# Shaping a minibinder against a DNA binding protein

The starting design is a 93-residue minibinder that lays three helices against a helical surface of its target, a DNA binding protein.

Target sequence: MTENYEESFDAQPESITKQQYFDRVVNVLVAAEAIKEDLKSLAKLAKANDIVGKPVVAAAKLYVKNVFEEKQAEFGAVEAEYKELTGYDDE

Starting design: QNFNVFDILSWLPPDDAVRAIAFAFDLIVDDINNDDDDDDDDDDDDDDDDIEEMLALLEVLIEYLIKKAKEQGLDDEYKFLKKLNKKVQKLMS

Modelled complex:
Amino acid sequence: MTENYEESFDAQPESITKQQYFDRVVNVLVAAEAIKEDLKSLAKLAKANDIVGKPVVAAAKLYVKNVFEEKQAEFGAVEAEYKELTGYDDE
Amino acid sequence: QNFNVFDILSWLPPDDAVRAIAFAFDLIVDDINNDDDDDDDDDDDDDDDDIEEMLALLEVLIEYLIKKAKEQGLDDEYKFLKKLNKKVQKLMS
Repeated sequence: MTENYEESFDAQPESITKQQYFDRVVNVLVAAEAIKEDLKSLAKLAKANDIVGKPVVAAAKLYVKNVFEEKQAEFGAVEAEYKELTGYDDE
Repeated sequence: QNFNVFDILSWLPPDDAVRAIAFAFDLIVDDINNDDDDDDDDDDDDDDDDIEEMLALLEVLIEYLIKKAKEQGLDDEYKFLKKLNKKVQKLMS
């Protein structure tokens, strides 16, 4: 049984030890906390500079998804219905 | 200028990066549920606005990572990120 040839091909695949598992979990949790704090810090930075964060982040989402023109057309239809149904007049 | 999240994620394998994003979402949800509501008498730090904006920023990050996972053929990470993003969107709605 033990090691008649140290066969590297049939060696147990690298398994994860209890210590290795703990270390990877710690790395993931530390990264998660840092991500949360970075998001919070960015939100607070916007507030400190009188930036209204919601519309800026919404714009960033449209940019990343590349859907600005699609959403613009969608709202244009909503706007037309709103004006028609409520009588809104912006001249 | 991106947040520093790309530096953090560059230190992790893709599957651990996805887990870190998922746990970051859980940490934000815990803040909603746990403490920040009332006991501290904070000066209106606008924690509600912070949490809502943090979730919106997290959604942007997840959508970017979905795009990267698709480009790199990381199917498992892609599927996981899509499910996570639905949870984030549901919480914000």

The binder's first helix sits by target Ile35, its second runs from target Arg24 to Lys36, and its third extends from there to target Lys65. All structures and effects on binding here come from prediction, so treat them as plausible guesses rather than measurements. Each mutant is built from, and compared with, the best design so far, called the template.

## Mutant 1

Methionine goes in place of Val5, glutamate in place of Asp16 and serine in place of Asp50. Val5 touches target Ile35, while the aspartates pair with target Arg24 and Lys47, respectively.

Computed binding holds level, and the template stays. Met5 additionally reaches target Asp38 and Leu39, Glu16 keeps its salt bridge, and Ser50 forms none. Gains and losses may cancel.

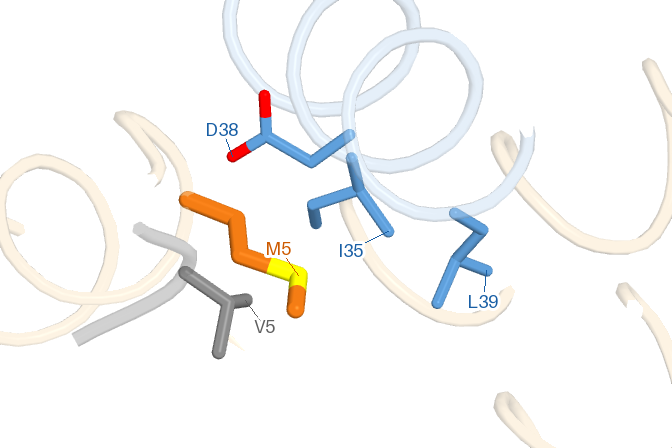
Methionine (orange) in place of Val5 (gray), with target Ile35, Asp38 and Leu39 (blue). In every panel, a dashed line is a polar contact in that particular model; only those that persist from model to model count as bonds in the text.

## Mutant 2

This mutant has phenylalanine in place of Ile8, tryptophan in place of Ala20 and methionine in place of Ala24. Together, the original residues cover target Ala31, Ala32, Ala34 and Ile35.

The combination is predicted to impair binding severely and is dropped. No reliable bound structure emerges, perhaps because the helices lie too close for larger side chains.

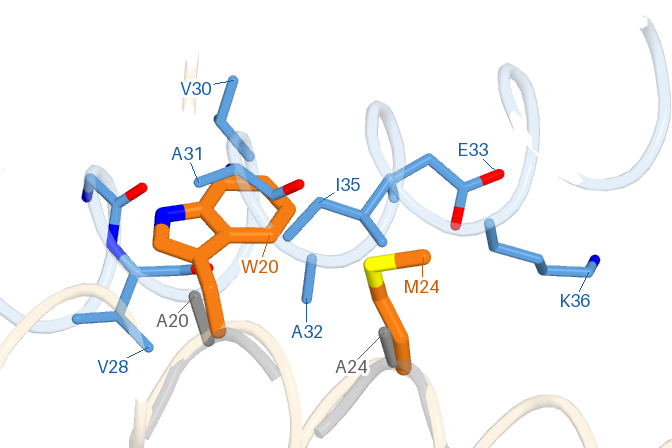
Methionine in place of Ala24 and tryptophan in place of Ala20, overlaid on the template's pose beside target Ala31, Ala32 and Ile35.

## Mutant 3

Valine goes in place of Phe3, glutamate in place of Ile21 and tryptophan in place of Leu27. Phe3 has no regular partner, Ile21 grazes target Ile35, and Leu27 rests against target Ala32, Glu33 and Lys36.

Expected affinity falls sharply, so the template stands. The binder's placement becomes uncertain; crowding by Trp27 or partial burial of Glu21 could be responsible.

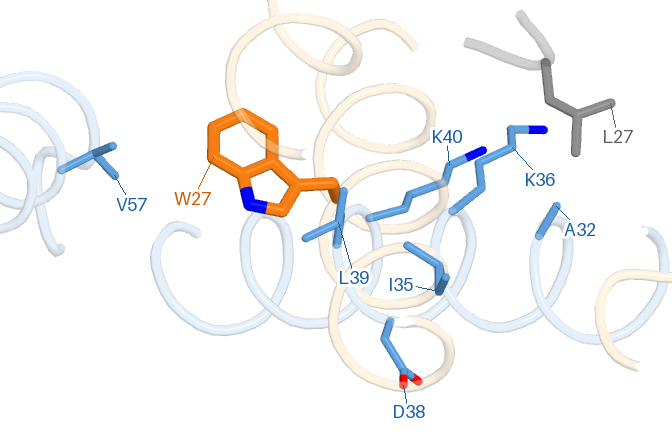
Tryptophan in place of Leu27, overlaid on the template's pose near target Ala32, Lys36 and Leu39.

## Mutant 4

Here we have tyrosine in place of Arg19, and glutamine in place of both Asp47 and Glu52. Arg19 touches target Val28, near the similarly charged target Arg24. Asp47 lacks a steady contact, and Glu52 pairs with target Lys54.

Predicted binding is about the same, and nothing is kept. Tyr19 still meets target Val28, but losing the Glu52 salt bridge may offset any relief from repulsion.

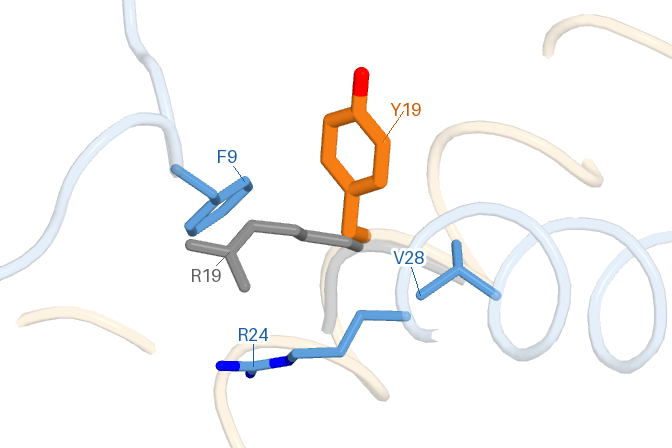
Tyrosine in place of Arg19, with target Phe9, Arg24 and Val28.

## Mutant 5

The edits are threonine in place of Asn4, histidine in place of Glu53 and aspartate in place of Leu74. Asn4 brushes target Asp38, Glu53 lies against target Ala43 and Gly53, and Leu74 makes no lasting contact.

Computed binding hardly moves, leaving the template as it is. His53 keeps the same partners. Elsewhere, binder Leu57 gains target Leu39 while binder Asp15 loses target Arg24, possibly an even trade.

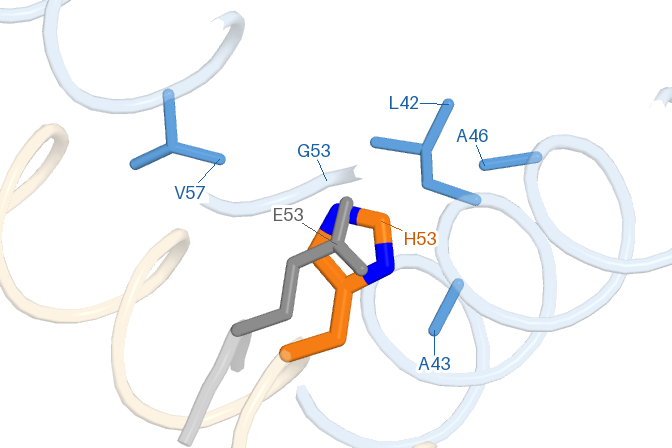
Histidine in place of Glu53, with target Ala43, Ala46 and Gly53.

## Mutant 6

Glutamate goes in place of Arg19, proline in place of Ala56 and aspartate in place of Glu63. The old residues touch target Val28, Val57 and Lys65, respectively, the last through a salt bridge.

These edits are predicted to weaken binding and are discarded. No dependable complex is available to inspect, but proline may disrupt the third helix, and aspartate may fall short of the lysine.

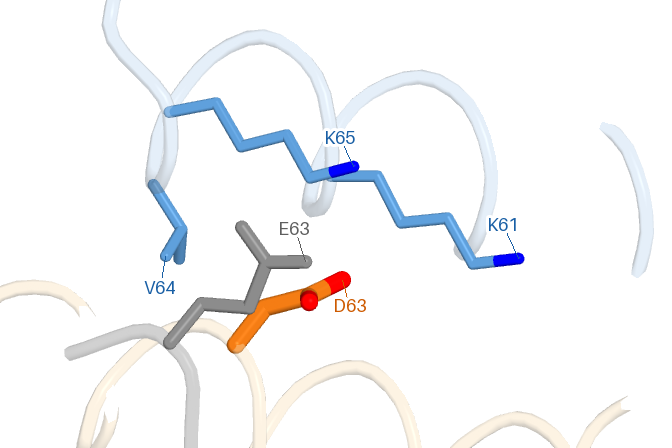
Aspartate in place of Glu63, with target Lys61, Val64 and Lys65.

## Mutant 7

This mutant has serine in place of Leu27, glycine in place of Ala56 and glutamate in place of Lys67. Leu27 contacts target Ala32, Glu33 and Lys36, Ala56 contacts target Val57, and Lys67 has no stable partner.

The set is expected to enhance affinity and becomes the template. Ser27 hydrogen-bonds to target Lys36, while Gly56 only skims target Val57. The new bond may help, as may Glu67's negative charge near a lysine-rich surface, but no edit is isolated.

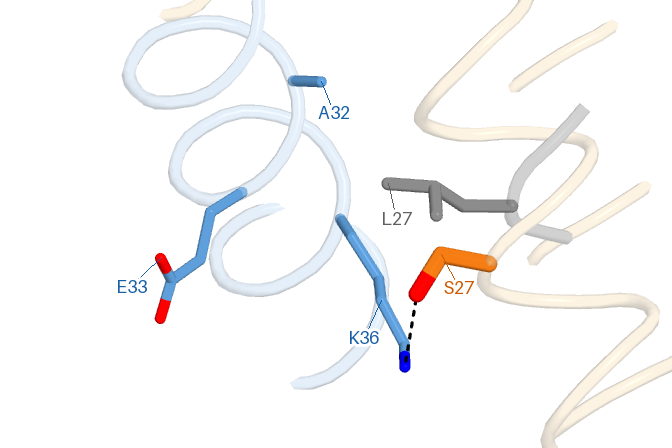
Serine in place of Leu27, with target Ala32, Glu33 and Lys36.

## Mutant 8

Arginine goes in place of Met54, phenylalanine in place of Leu57 and methionine in place of Leu58. Met54 touches target Lys36, Leu39 and Lys40; the leucines touch target Leu42 and Leu39, respectively.

Computed binding goes down, and the edits are left behind. All three new residues reach target Leu39, but Arg54 loses target Lys36. A positive charge probably fits poorly among these lysines, though the other edits may contribute.

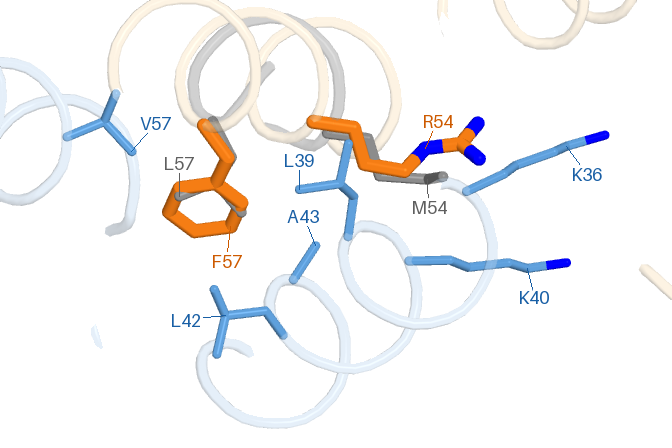
Arginine in place of Met54 and phenylalanine in place of Leu57, with target Lys36, Leu39, Lys40 and Leu42.

## Mutant 9

The edits are isoleucine in place of Phe3, and tryptophan in place of both Ala20 and Tyr64. Phe3 grazes target Asp38, Ala20 sits against target Ala31 and Ala32, and Tyr64 meets target Val64.

Predicted binding weakens greatly, so the template is retained. The binder finds no convincing placement. Trp20, shared with mutant 2, is a suspect, although both mutants carry other edits.

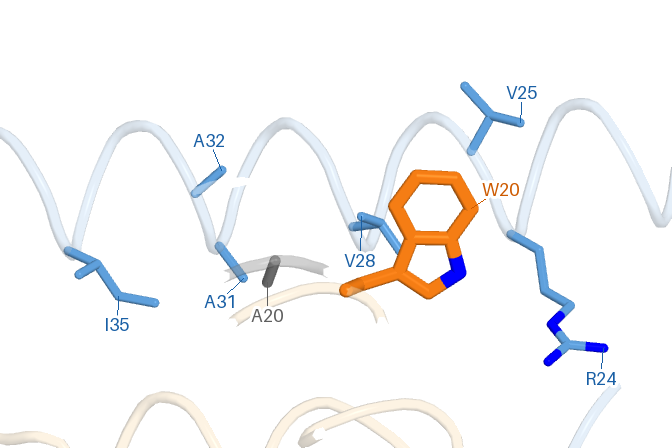
Tryptophan in place of Ala20, overlaid on the template's pose by target Val28, Ala31 and Ala32.

## Mutant 10

The only edit is tryptophan in place of Asp15, which forms a salt bridge with target Arg24.

Expected affinity is essentially unchanged, and the edit is not adopted. Trp15 makes no steady contact. The bridge seems dispensable, perhaps because binder Asp16 also pairs with that arginine.

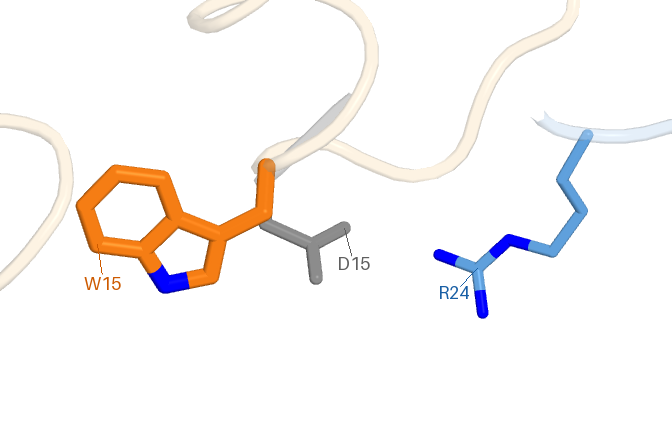
Tryptophan in place of Asp15, with target Arg24.

## Mutant 11

Leucine goes in place of Ala20, tryptophan in place of Ala24 and glutamate in place of Ser27. The alanines cover target Ala31, Ala32 and Ile35, and Ser27 hydrogen-bonds to target Lys36.

This set is expected to reduce affinity drastically and is rejected. No trustworthy arrangement emerges. Added bulk along the second helix plausibly holds it away from the target.

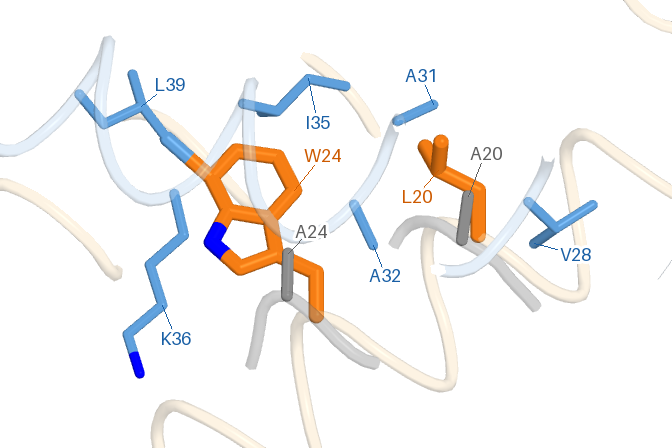
Leucine in place of Ala20 and tryptophan in place of Ala24, with target Ala31, Ala32 and Ile35.

## Mutant 12

The single edit is methionine in place of Ala20, which faces target Ala31 and Ala32.

Computed binding goes down steeply, and alanine stays. The complex is again poorly defined, this time through one edit. If even flexible methionine cannot fit, lack of room could also explain the tryptophan and leucine results here.

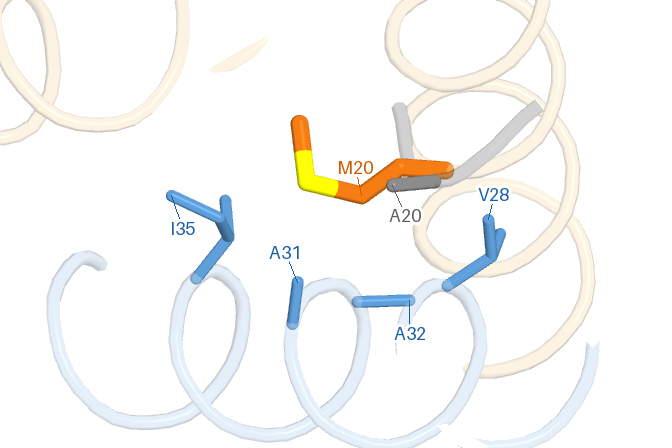
Methionine in place of Ala20, with target Val28, Ala31 and Ala32.

## Mutant 13

Histidine in place of Glu53 now appears alone. The glutamate lies against target Ala43 and Gly53.

The edit is predicted to improve binding and joins the template. His53 has the same partners, so contacts do not explain the gain. A mostly neutral ring may suit this uncharged patch better; in mutant 5, the accompanying edits or the earlier template may have masked that benefit.

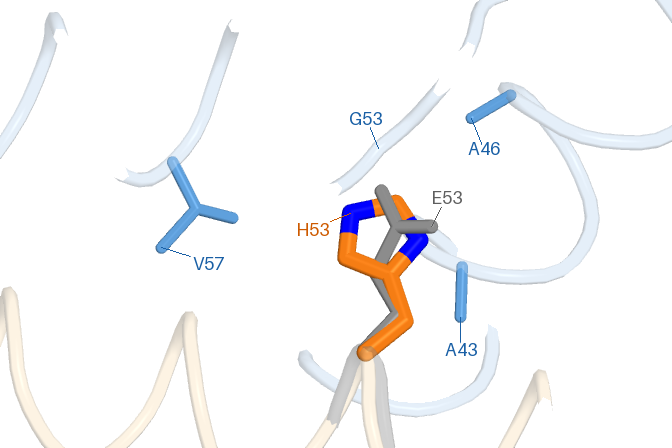
Histidine in place of Glu53, with target Ala43, Gly53 and Val57.

## Mutant 14

Here we have valine in place of Phe3, alanine in place of Leu12 and asparagine in place of Glu63. Phe3 now touches target Leu42, Leu12 brushes target Asn27 and Ala31, and Glu63 meets target Lys65.

Little changes in predicted binding, and the template carries on. Val3 and Ala12 make little or no contact, while Asn63 keeps target Lys65. Small shifts elsewhere may compensate.

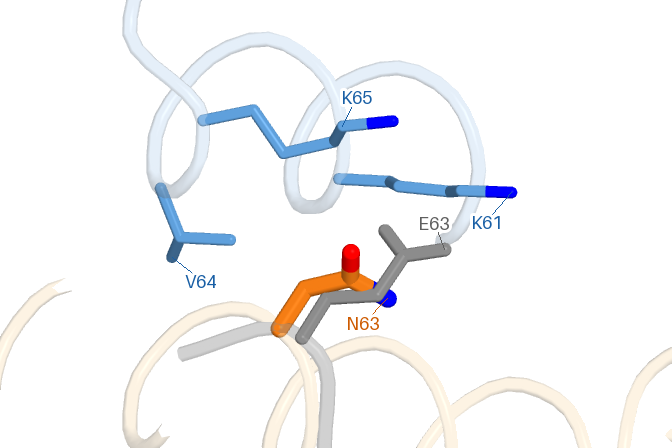
Asparagine in place of Glu63, with target Lys61, Val64 and Lys65.

## Mutant 15

Valine goes in place of Leu57, which nestles among target Leu39, Leu42 and Val57.

The edit is predicted to impair binding, so leucine remains. Of those partners, valine keeps only target Leu39. It is probably too short to fill the hydrophobic patch, even though binder His53 picks up the lost partners.

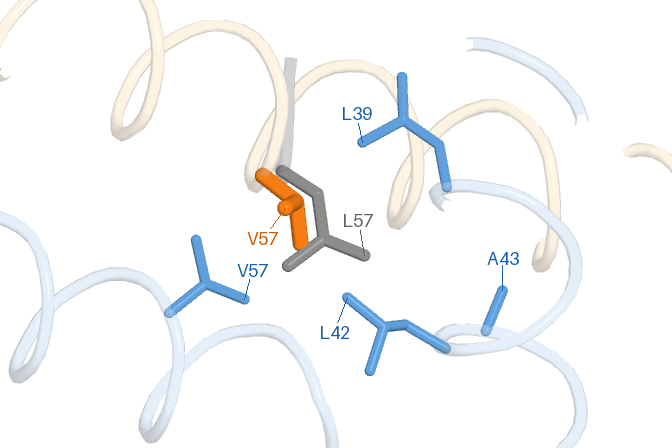
Valine in place of Leu57, with target Leu39, Leu42 and Val57.

## Mutant 16

The edits are lysine in place of Ile8, alanine in place of Asp42 and glutamate in place of Asp50. Ile8 touches target Ala31 and Ala34, Asp42 has no regular partner, and Asp50 skims target Ala43, Lys44 and Lys47.

Computed binding goes up, and all three edits enter the template. Lys8 retains target Ala34 and forms a salt bridge with target Asp38, Glu50 forms one with target Lys44, and Ala42 stays unengaged. The new charge pairs likely help, though their shares cannot be separated.

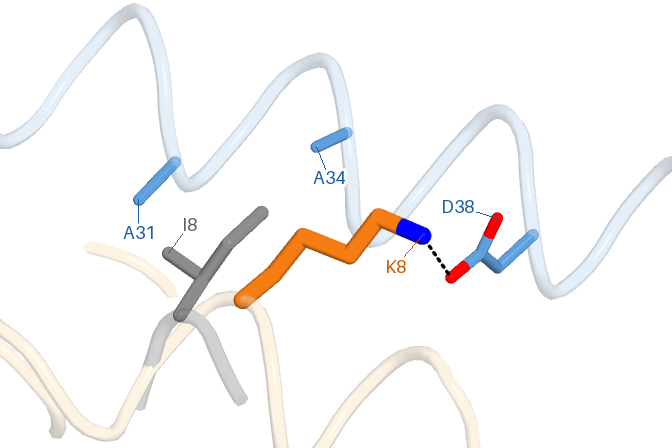
Lysine in place of Ile8, with target Ala31, Ala34 and Asp38.

## Mutant 17

Lysine goes in place of Glu63, arginine in place of Tyr64 and glutamine in place of Glu67. Glu63 contacts target Lys61 and Lys65, Tyr64 contacts target Val64, and Glu67 grazes target Val64 and Lys65.

Together they are predicted to weaken binding greatly, and none is kept. Their contacts persist, but Lys63 puts a positive charge beside target Lys65. Repulsion from this more positive stretch is a likely cause.

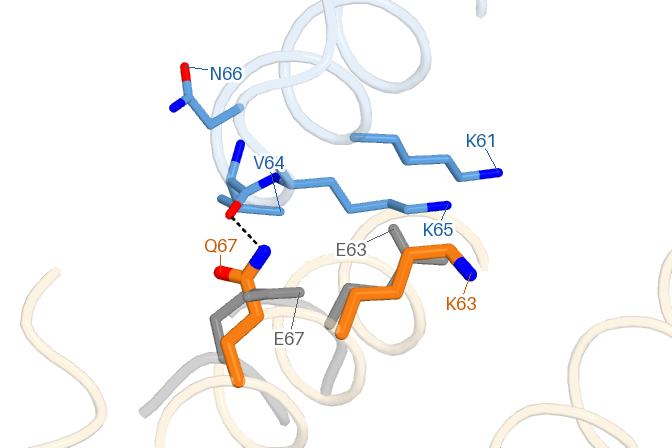
Lysine in place of Glu63 and glutamine in place of Glu67, with target Lys61, Val64 and Lys65.

## What the target wants

The best design is mutant 16, which is predicted to bind far better than the start and has a confidently modelled interface. It carries Lys8, Ser27, Ala42, Glu50, His53, Gly56 and Glu67.

Final design: QNFNVFDKLSWLPPDDAVRAIAFAFDSIVDDINNDDDDDDDADDDDDDDEIEHMLGLLEVLIEYLIEKAKEQGLDDEYKFLKKLNKKVQKLMS

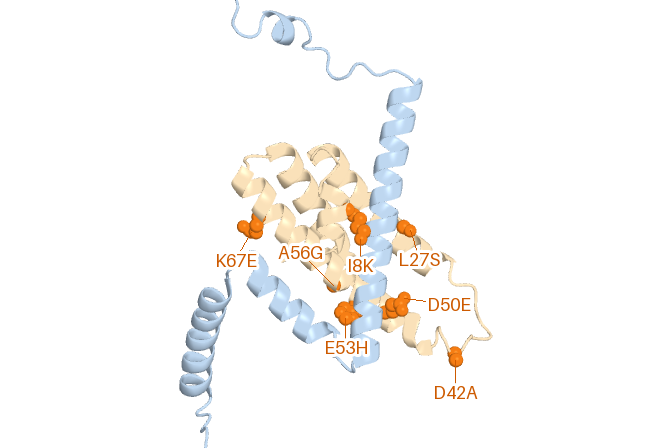
The final complex, with the target pale blue, the binder pale orange and side chains that differ from the start as orange spheres.

The predictions favor small residues where the binder's second helix crosses target Ala31 and Ala32: alanine at position 20 and probably at 24. On the third helix, they favor leucine at 57, spanning target Leu39, Leu42 and Val57, and histidine over glutamate at 53. Binder Met54, Leu58, Val60 and Tyr64 extend this packing surface.

Around that core, grouped edits suggest complementary polar partners: binder Lys8 for target Asp38, binder Ser27 for target Lys36, and binder Glu50 for target Lys44. The predictions argue against enlarging binder position 20 or shortening 57 and, less directly, against proline in the third helix or positive charges facing the target's lysines.